A phenylalanine on a loop marks one end of the site studied here, on the ABC-type glycine betaine transport system substrate-binding domain-containing protein of Geothermobacter hydrogeniphilus. The site continues across hydrophobic strand residues to a cluster of charged side chains.

Target sequence: MFTGLLLPVAGDGCFGSKLFIGLDGSVRQETLYALVSIYIKEKTGTETVAVYLDGATPAEAVTKDRADLVFCENIPPAGRVVFKKEEIPFIVSGERPQSDLQFTLVIPALKKLSGLLPADDFSSLVQAVASGAPPLATAREFLDSRGWL

Starting design, a helical minibinder of 63 residues: QPLSDDELDYGARIIKQVLPDMSLEEAEERVRAAGRAVFEELVEAFRSRSSSLREIVERIKAQ

Every structure and outcome here is computed, not measured, with each effect found by comparing predicted interfaces. Each round changes the parent sequence, meaning the best binder design so far.

## Round 1

What happens with serine in place of Gln17 and valine in place of Leu53? The variant is predicted to bind far worse, with no reliable pose. In the first helix, Gln17 rests against target Val51 and Arg66, hydrogen-bonding to the arginine's backbone and side chain. Serine may be too short for this, although the change at Leu53, which lacks steady target contact, could also contribute.

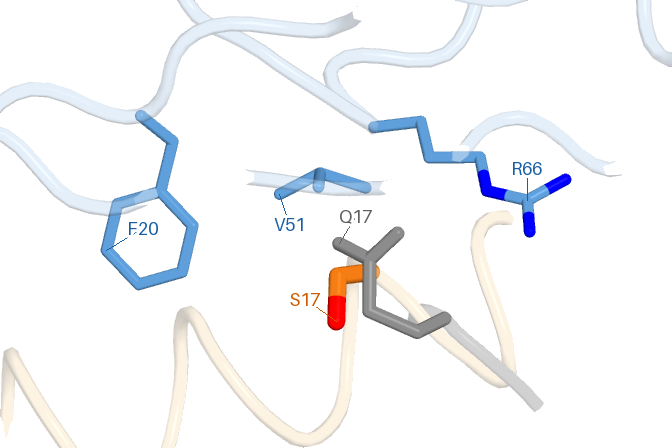
Serine (orange) in place of Gln17 (gray), with target Phe20, Val51 and Arg66 (blue). Each close-up shows one of several predicted models, with close polar atoms joined by dashes; the discussion ignores those that don't recur across predictions.

## Round 2

How do glutamate in place of Asp6, aspartate in place of Gln17 and valine in place of Phe39 fare? They are predicted to weaken binding greatly, leaving the pose uncertain. Asp6 and Phe39 both touch target Phe15, while Gln17 holds target Arg66, so both ends of the site may be disturbed.

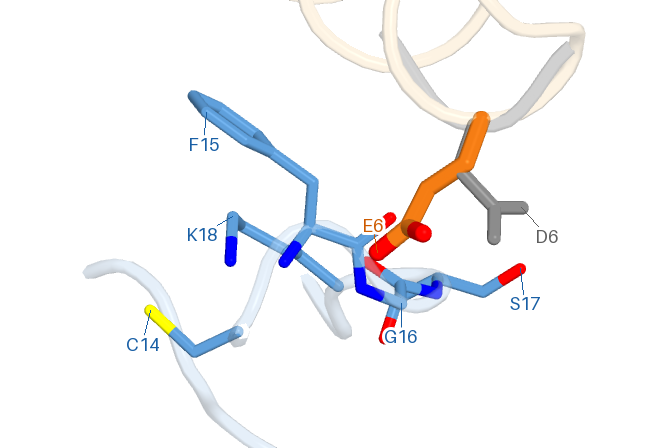
Glutamate in place of Asp6, overlaid on the parent pose near target Phe15, Gly16 and Ser17.

## Round 3

What about glycine in place of both Tyr10 and Asp21, with lysine in place of Arg49? A much weaker binder is expected, and no dependable pose emerges. Glycine can supply neither Tyr10's packing against target Phe15, Lys18 and Phe20 nor Asp21's salt bridge to target Lys64. Arg49's contact with target Tyr52 is also at stake.

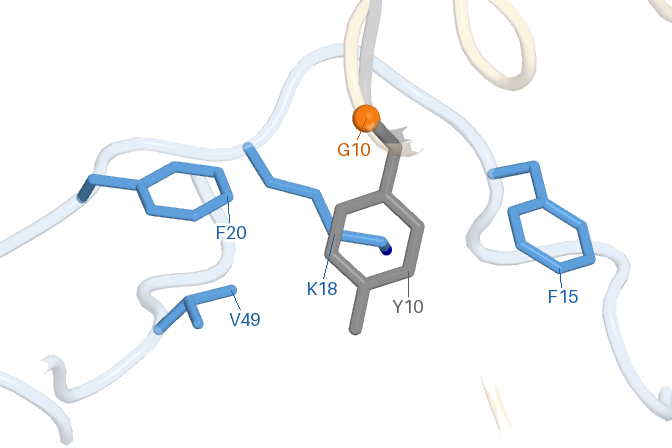
Glycine in place of Tyr10, overlaid on the parent pose near target Phe15, Lys18, Phe20 and Val49.

## Round 4

What does valine in place of Ile15 do? It is predicted to impair binding severely, and the binder cannot be placed with confidence. Ile15 has no steady target contact, so the interface offers no explanation. Its extra carbon may support the first helix within the binder's fold.

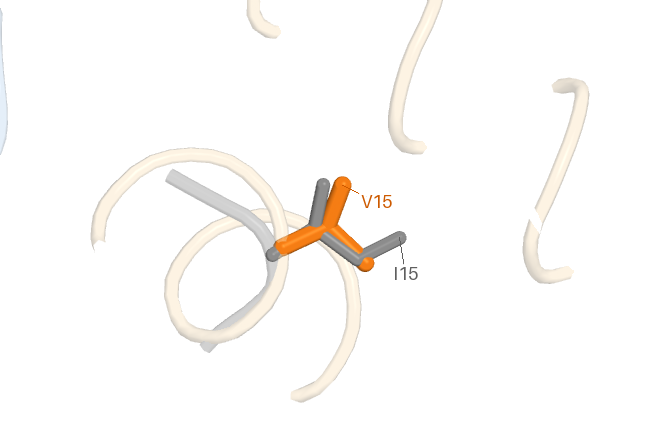
Valine in place of Ile15, overlaid on the parent pose, with no target residue close enough to draw.

## Round 5

What follows from leucine in place of Lys16 and isoleucine in place of Leu24? The pair is predicted to bind far worse, without a settled pose. Both original residues lie against target Asp65, and Lys16 hydrogen-bonds to the backbone of target Lys64. Leucine's side chain cannot form that bond, which may be part of the cost.

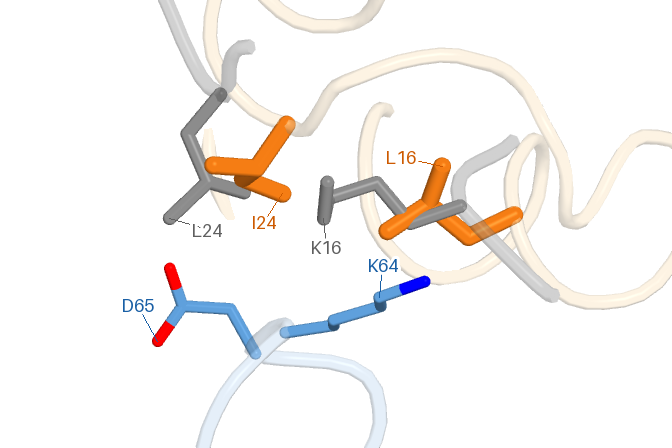
Leucine in place of Lys16 and isoleucine in place of Leu24, beside target Lys64 and Asp65.

## Round 6

How about glutamate in place of both Asp6 and Asp9, with tyrosine in place of Phe39? These changes are predicted to weaken binding. Glu9 keeps the salt bridge to target Arg96, but Glu6 loses the hydrogen bond to target Ser17. Binder positions 6, 10 and 39 all lose their packing against target Phe15, suggesting that enclosing this ring matters.

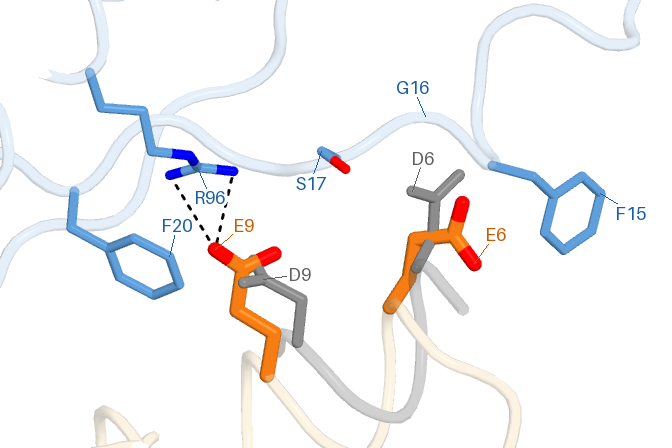
Glutamate in place of Asp6 and Asp9, with target Phe15, Ser17 and Arg96.

## Round 7

What comes of histidine in place of Tyr10 and alanine in place of Gln17? The design is expected to be a far weaker binder, with no trustworthy pose. Histidine offers less surface to target Phe15 and Phe20, and alanine's side chain cannot hydrogen-bond to target Arg66. Either or both could be responsible.

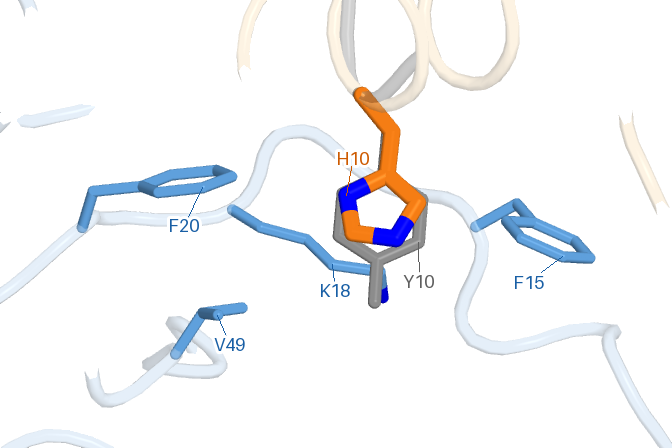
Histidine in place of Tyr10, overlaid on the parent pose near target Phe15, Lys18 and Phe20.

## Round 8

How do alanine in place of Asp21 and glutamine in place of Arg49 fare? They are predicted to impair binding greatly, and the pose is unresolved. Both remove a charge from a binder loop, one facing target Lys64 and the other target Tyr52. This round cannot separate their effects.

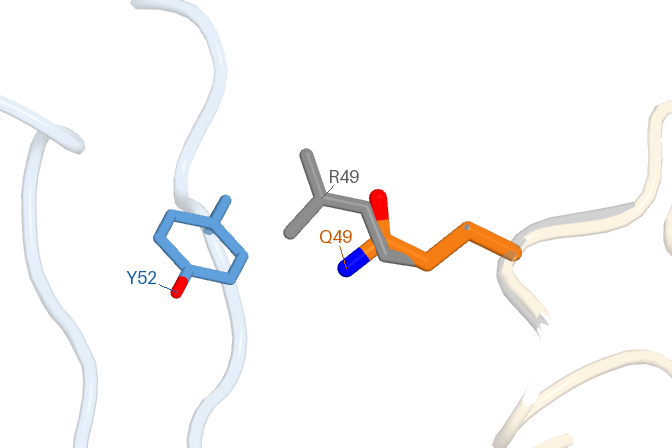
Glutamine in place of Arg49, overlaid on the parent pose beside target Tyr52.

## Round 9

What does tyrosine in place of Glu7 do? This variant is predicted to bind worse. Glu7, in the first helix, lies against target Phe15, whereas the tyrosine meets target Cys14 instead. The new contact apparently fails to make up for the old one.

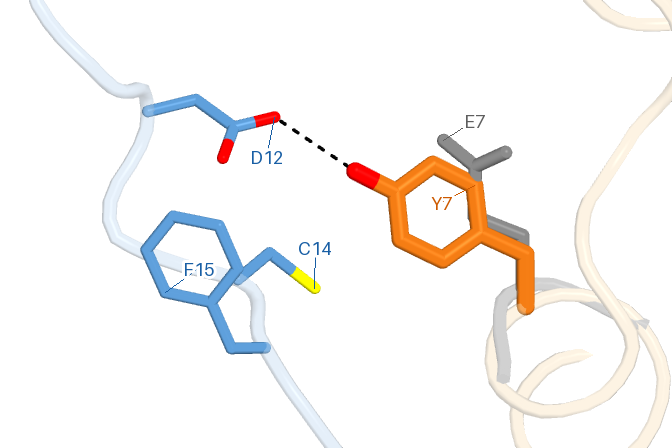
Tyrosine in place of Glu7, with target Asp12, Cys14 and Phe15.

## Round 10

What about histidine in place of Arg47? It is predicted to improve binding and enters the parent sequence. Neither side chain at this third-helix position touches the target consistently, so the contacts do not explain the gain.

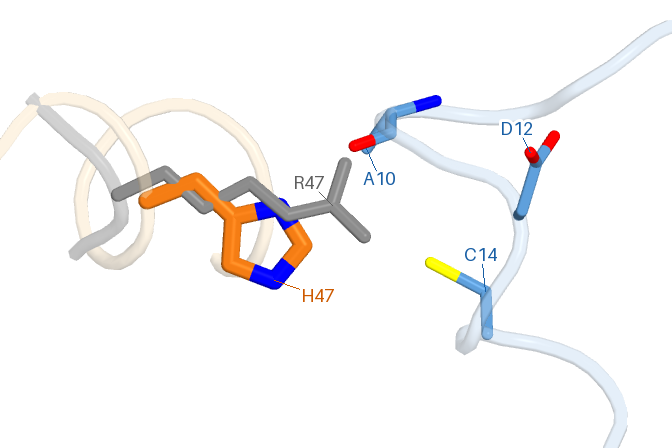
Histidine in place of Arg47, with target Ala10, Asp12 and Cys14.

## Round 11

What happens with asparagine in place of Asp6? A much weaker binder is expected, with no reliable pose. Asp6 sits against target Phe15 and Gly16 and hydrogen-bonds to target Ser17. Asparagine is uncharged but similar in size and still able to hydrogen-bond, so the reason for so large a loss is unclear.

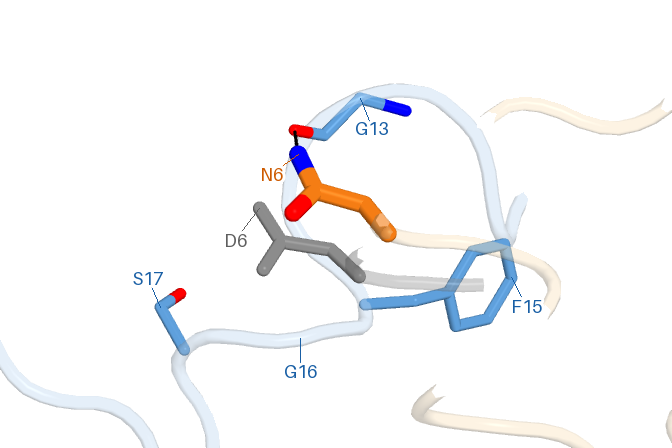
Asparagine in place of Asp6, near target Phe15, Gly16 and Ser17.

## Round 12

How does lysine in place of Arg49 fare? It is predicted to weaken binding sharply. In the current parent sequence, Arg49 both leans on and hydrogen-bonds to target Tyr52, while lysine makes no lasting contact. Positive charge alone seems insufficient, and arginine's flat guanidinium group may suit the aromatic ring better.

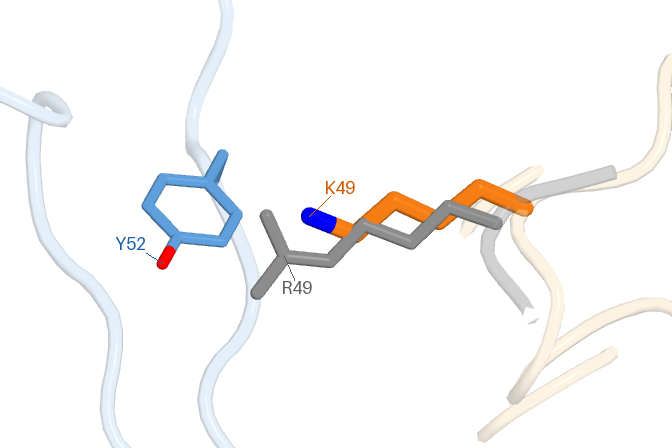
Lysine in place of Arg49, beside target Tyr52.

## Round 13

What follows from lysine in place of Leu24? The design is predicted to bind worse. Leu24, in the second helix, rests against target Asp65, which lysine only grazes despite its opposite charge. Binder Arg13 also loses its packing with target Arg96, hinting at a wider shift.

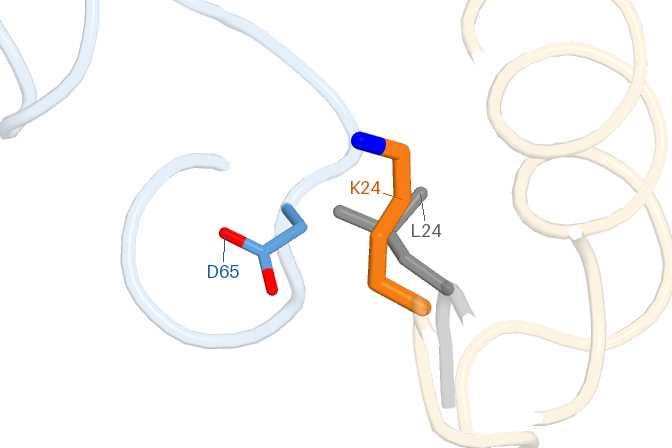
Lysine in place of Leu24, beside target Asp65.

## Round 14

What do glutamate in place of His47 and methionine in place of Glu58 do? Together they are predicted to strengthen binding, and both are carried forward. Neither position contacts the target steadily before or after, leaving the gain unexplained. It comes despite the loss of binder Arg49's hydrogen bond to target Tyr52, so that bond appears dispensable.

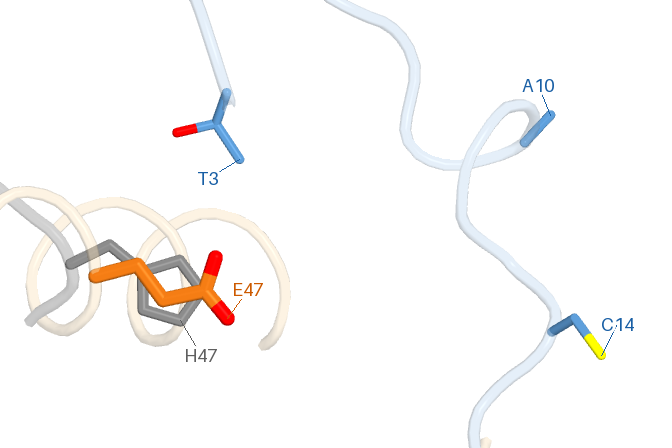
Glutamate in place of His47, with target Thr3, Ala10 and Cys14.

## Round 15

What comes of asparagine in place of Asp6, methionine in place of Glu28 and phenylalanine in place of Leu53? The design is predicted to bind better and becomes the parent sequence. Asn6 keeps aspartate's contacts and adds a hydrogen bond to the backbone of target Phe15, plausibly because its amide can act as a donor. Positions 28 and 53 still lack steady target contact, while binder Leu24 and Phe46 let go of target Asp65 and Phe20, respectively. Asn6 alone fares badly in round 11, so its effect seems to depend on the rest of the sequence, and the credit belongs to the combination.

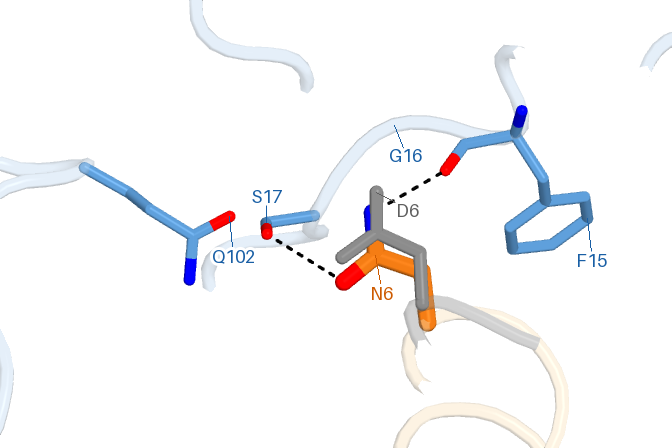
Asparagine in place of Asp6, with target Phe15, Gly16, Ser17 and Gln102.

## Round 16

How about aspartate in place of Asn6 and asparagine in place of Gln17? The pair is predicted to impair binding greatly. Asp6 gives up the bond to the backbone of target Phe15. The shorter Asn17 still touches target Val51 and hydrogen-bonds to target Arg66, but loses the packing and backbone bond with that arginine. Losses at either position may contribute.

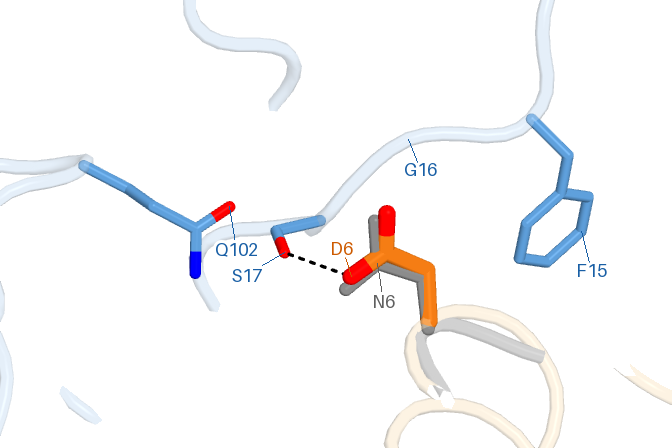
Aspartate in place of Asn6, with target Phe15, Gly16, Ser17 and Gln102.

## Round 17

What does glutamate in place of Asp21 do? Predicted binding is about the same, and the parent sequence stays. The salt bridge to target Lys64 disappears, suggesting that it contributes little. Binder Asn6 also trades its hydrogen bond to target Ser17 for packing.

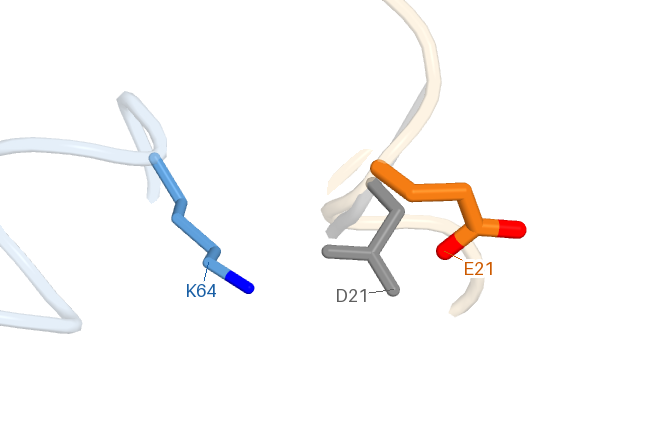
Glutamate in place of Asp21, near target Lys64.

## Round 18

What happens with phenylalanine in place of Glu7, leucine in place of Tyr10 and asparagine in place of Gln17? A far weaker binder is expected, with no dependable pose. Glu7 touches target Phe15, Tyr10 spans target Phe15, Lys18, Phe20 and Val49, and Gln17 holds target Val51 and Arg66. Altering all three probably disrupts the fit of the first helix.

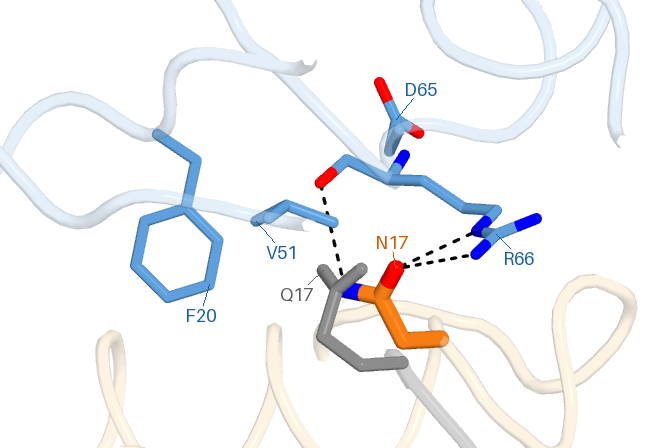
Asparagine in place of Gln17, with target Phe20, Val51, Asp65 and Arg66.

## The resulting design

The best design overall comes from round 15: QPLSDNELDYGARIIKQVLPDMSLEEAMERVRAAGRAVFEELVEAFESRSSSFREIVMRIKAQ

It carries asparagine in place of Asp6, methionine in place of Glu28 and Glu58, glutamate in place of Arg47 and phenylalanine in place of Leu53. It is predicted to bind far better than the start, with a confidently modelled interface, although Asn6 is the only new residue in steady contact with the target.

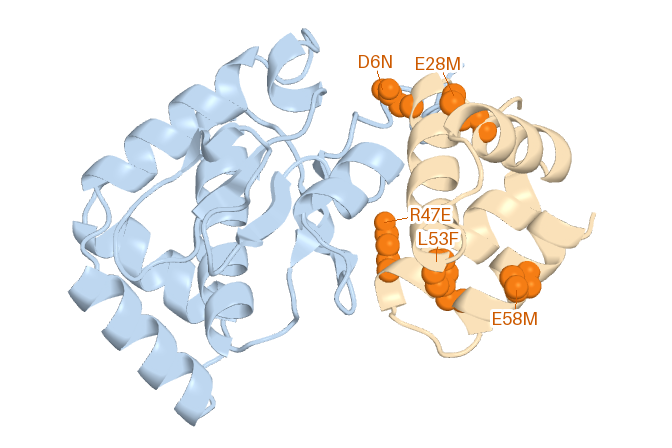
The final complex, with the target pale blue, the binder pale orange and side chains that differ from the start as orange spheres.

## What this target wants

The predictions favor a binder whose first helix carries most of the interface. At one end, binder Asn6, Glu7 and Tyr10, joined by Phe39, surround target Phe15. Position 6 suits a short polar side chain, with aspartate or asparagine preferred according to the rest of the sequence. At the other end, Gln17 has the length and the amide to engage both the side chain and backbone of target Arg66. Every variant altering Tyr10 or Gln17 is predicted to bind far worse, though neither is ever changed alone.

Single changes support keeping binder Arg49 against target Tyr52, along with Glu7 and the hydrophobic Ile15 and Leu24. The favored design also sets Asp9 against target Arg96, Lys16 against target Lys64 and Asp65, and Phe46 against target Val49 and Val51, though their separate contributions are untested. Position 21 tolerates either acidic residue.

The predictions argue against uncovering target Phe15, shrinking binder residues 10 or 17, and assuming that similar side chains are interchangeable, as with valine at 15 or lysine at 49.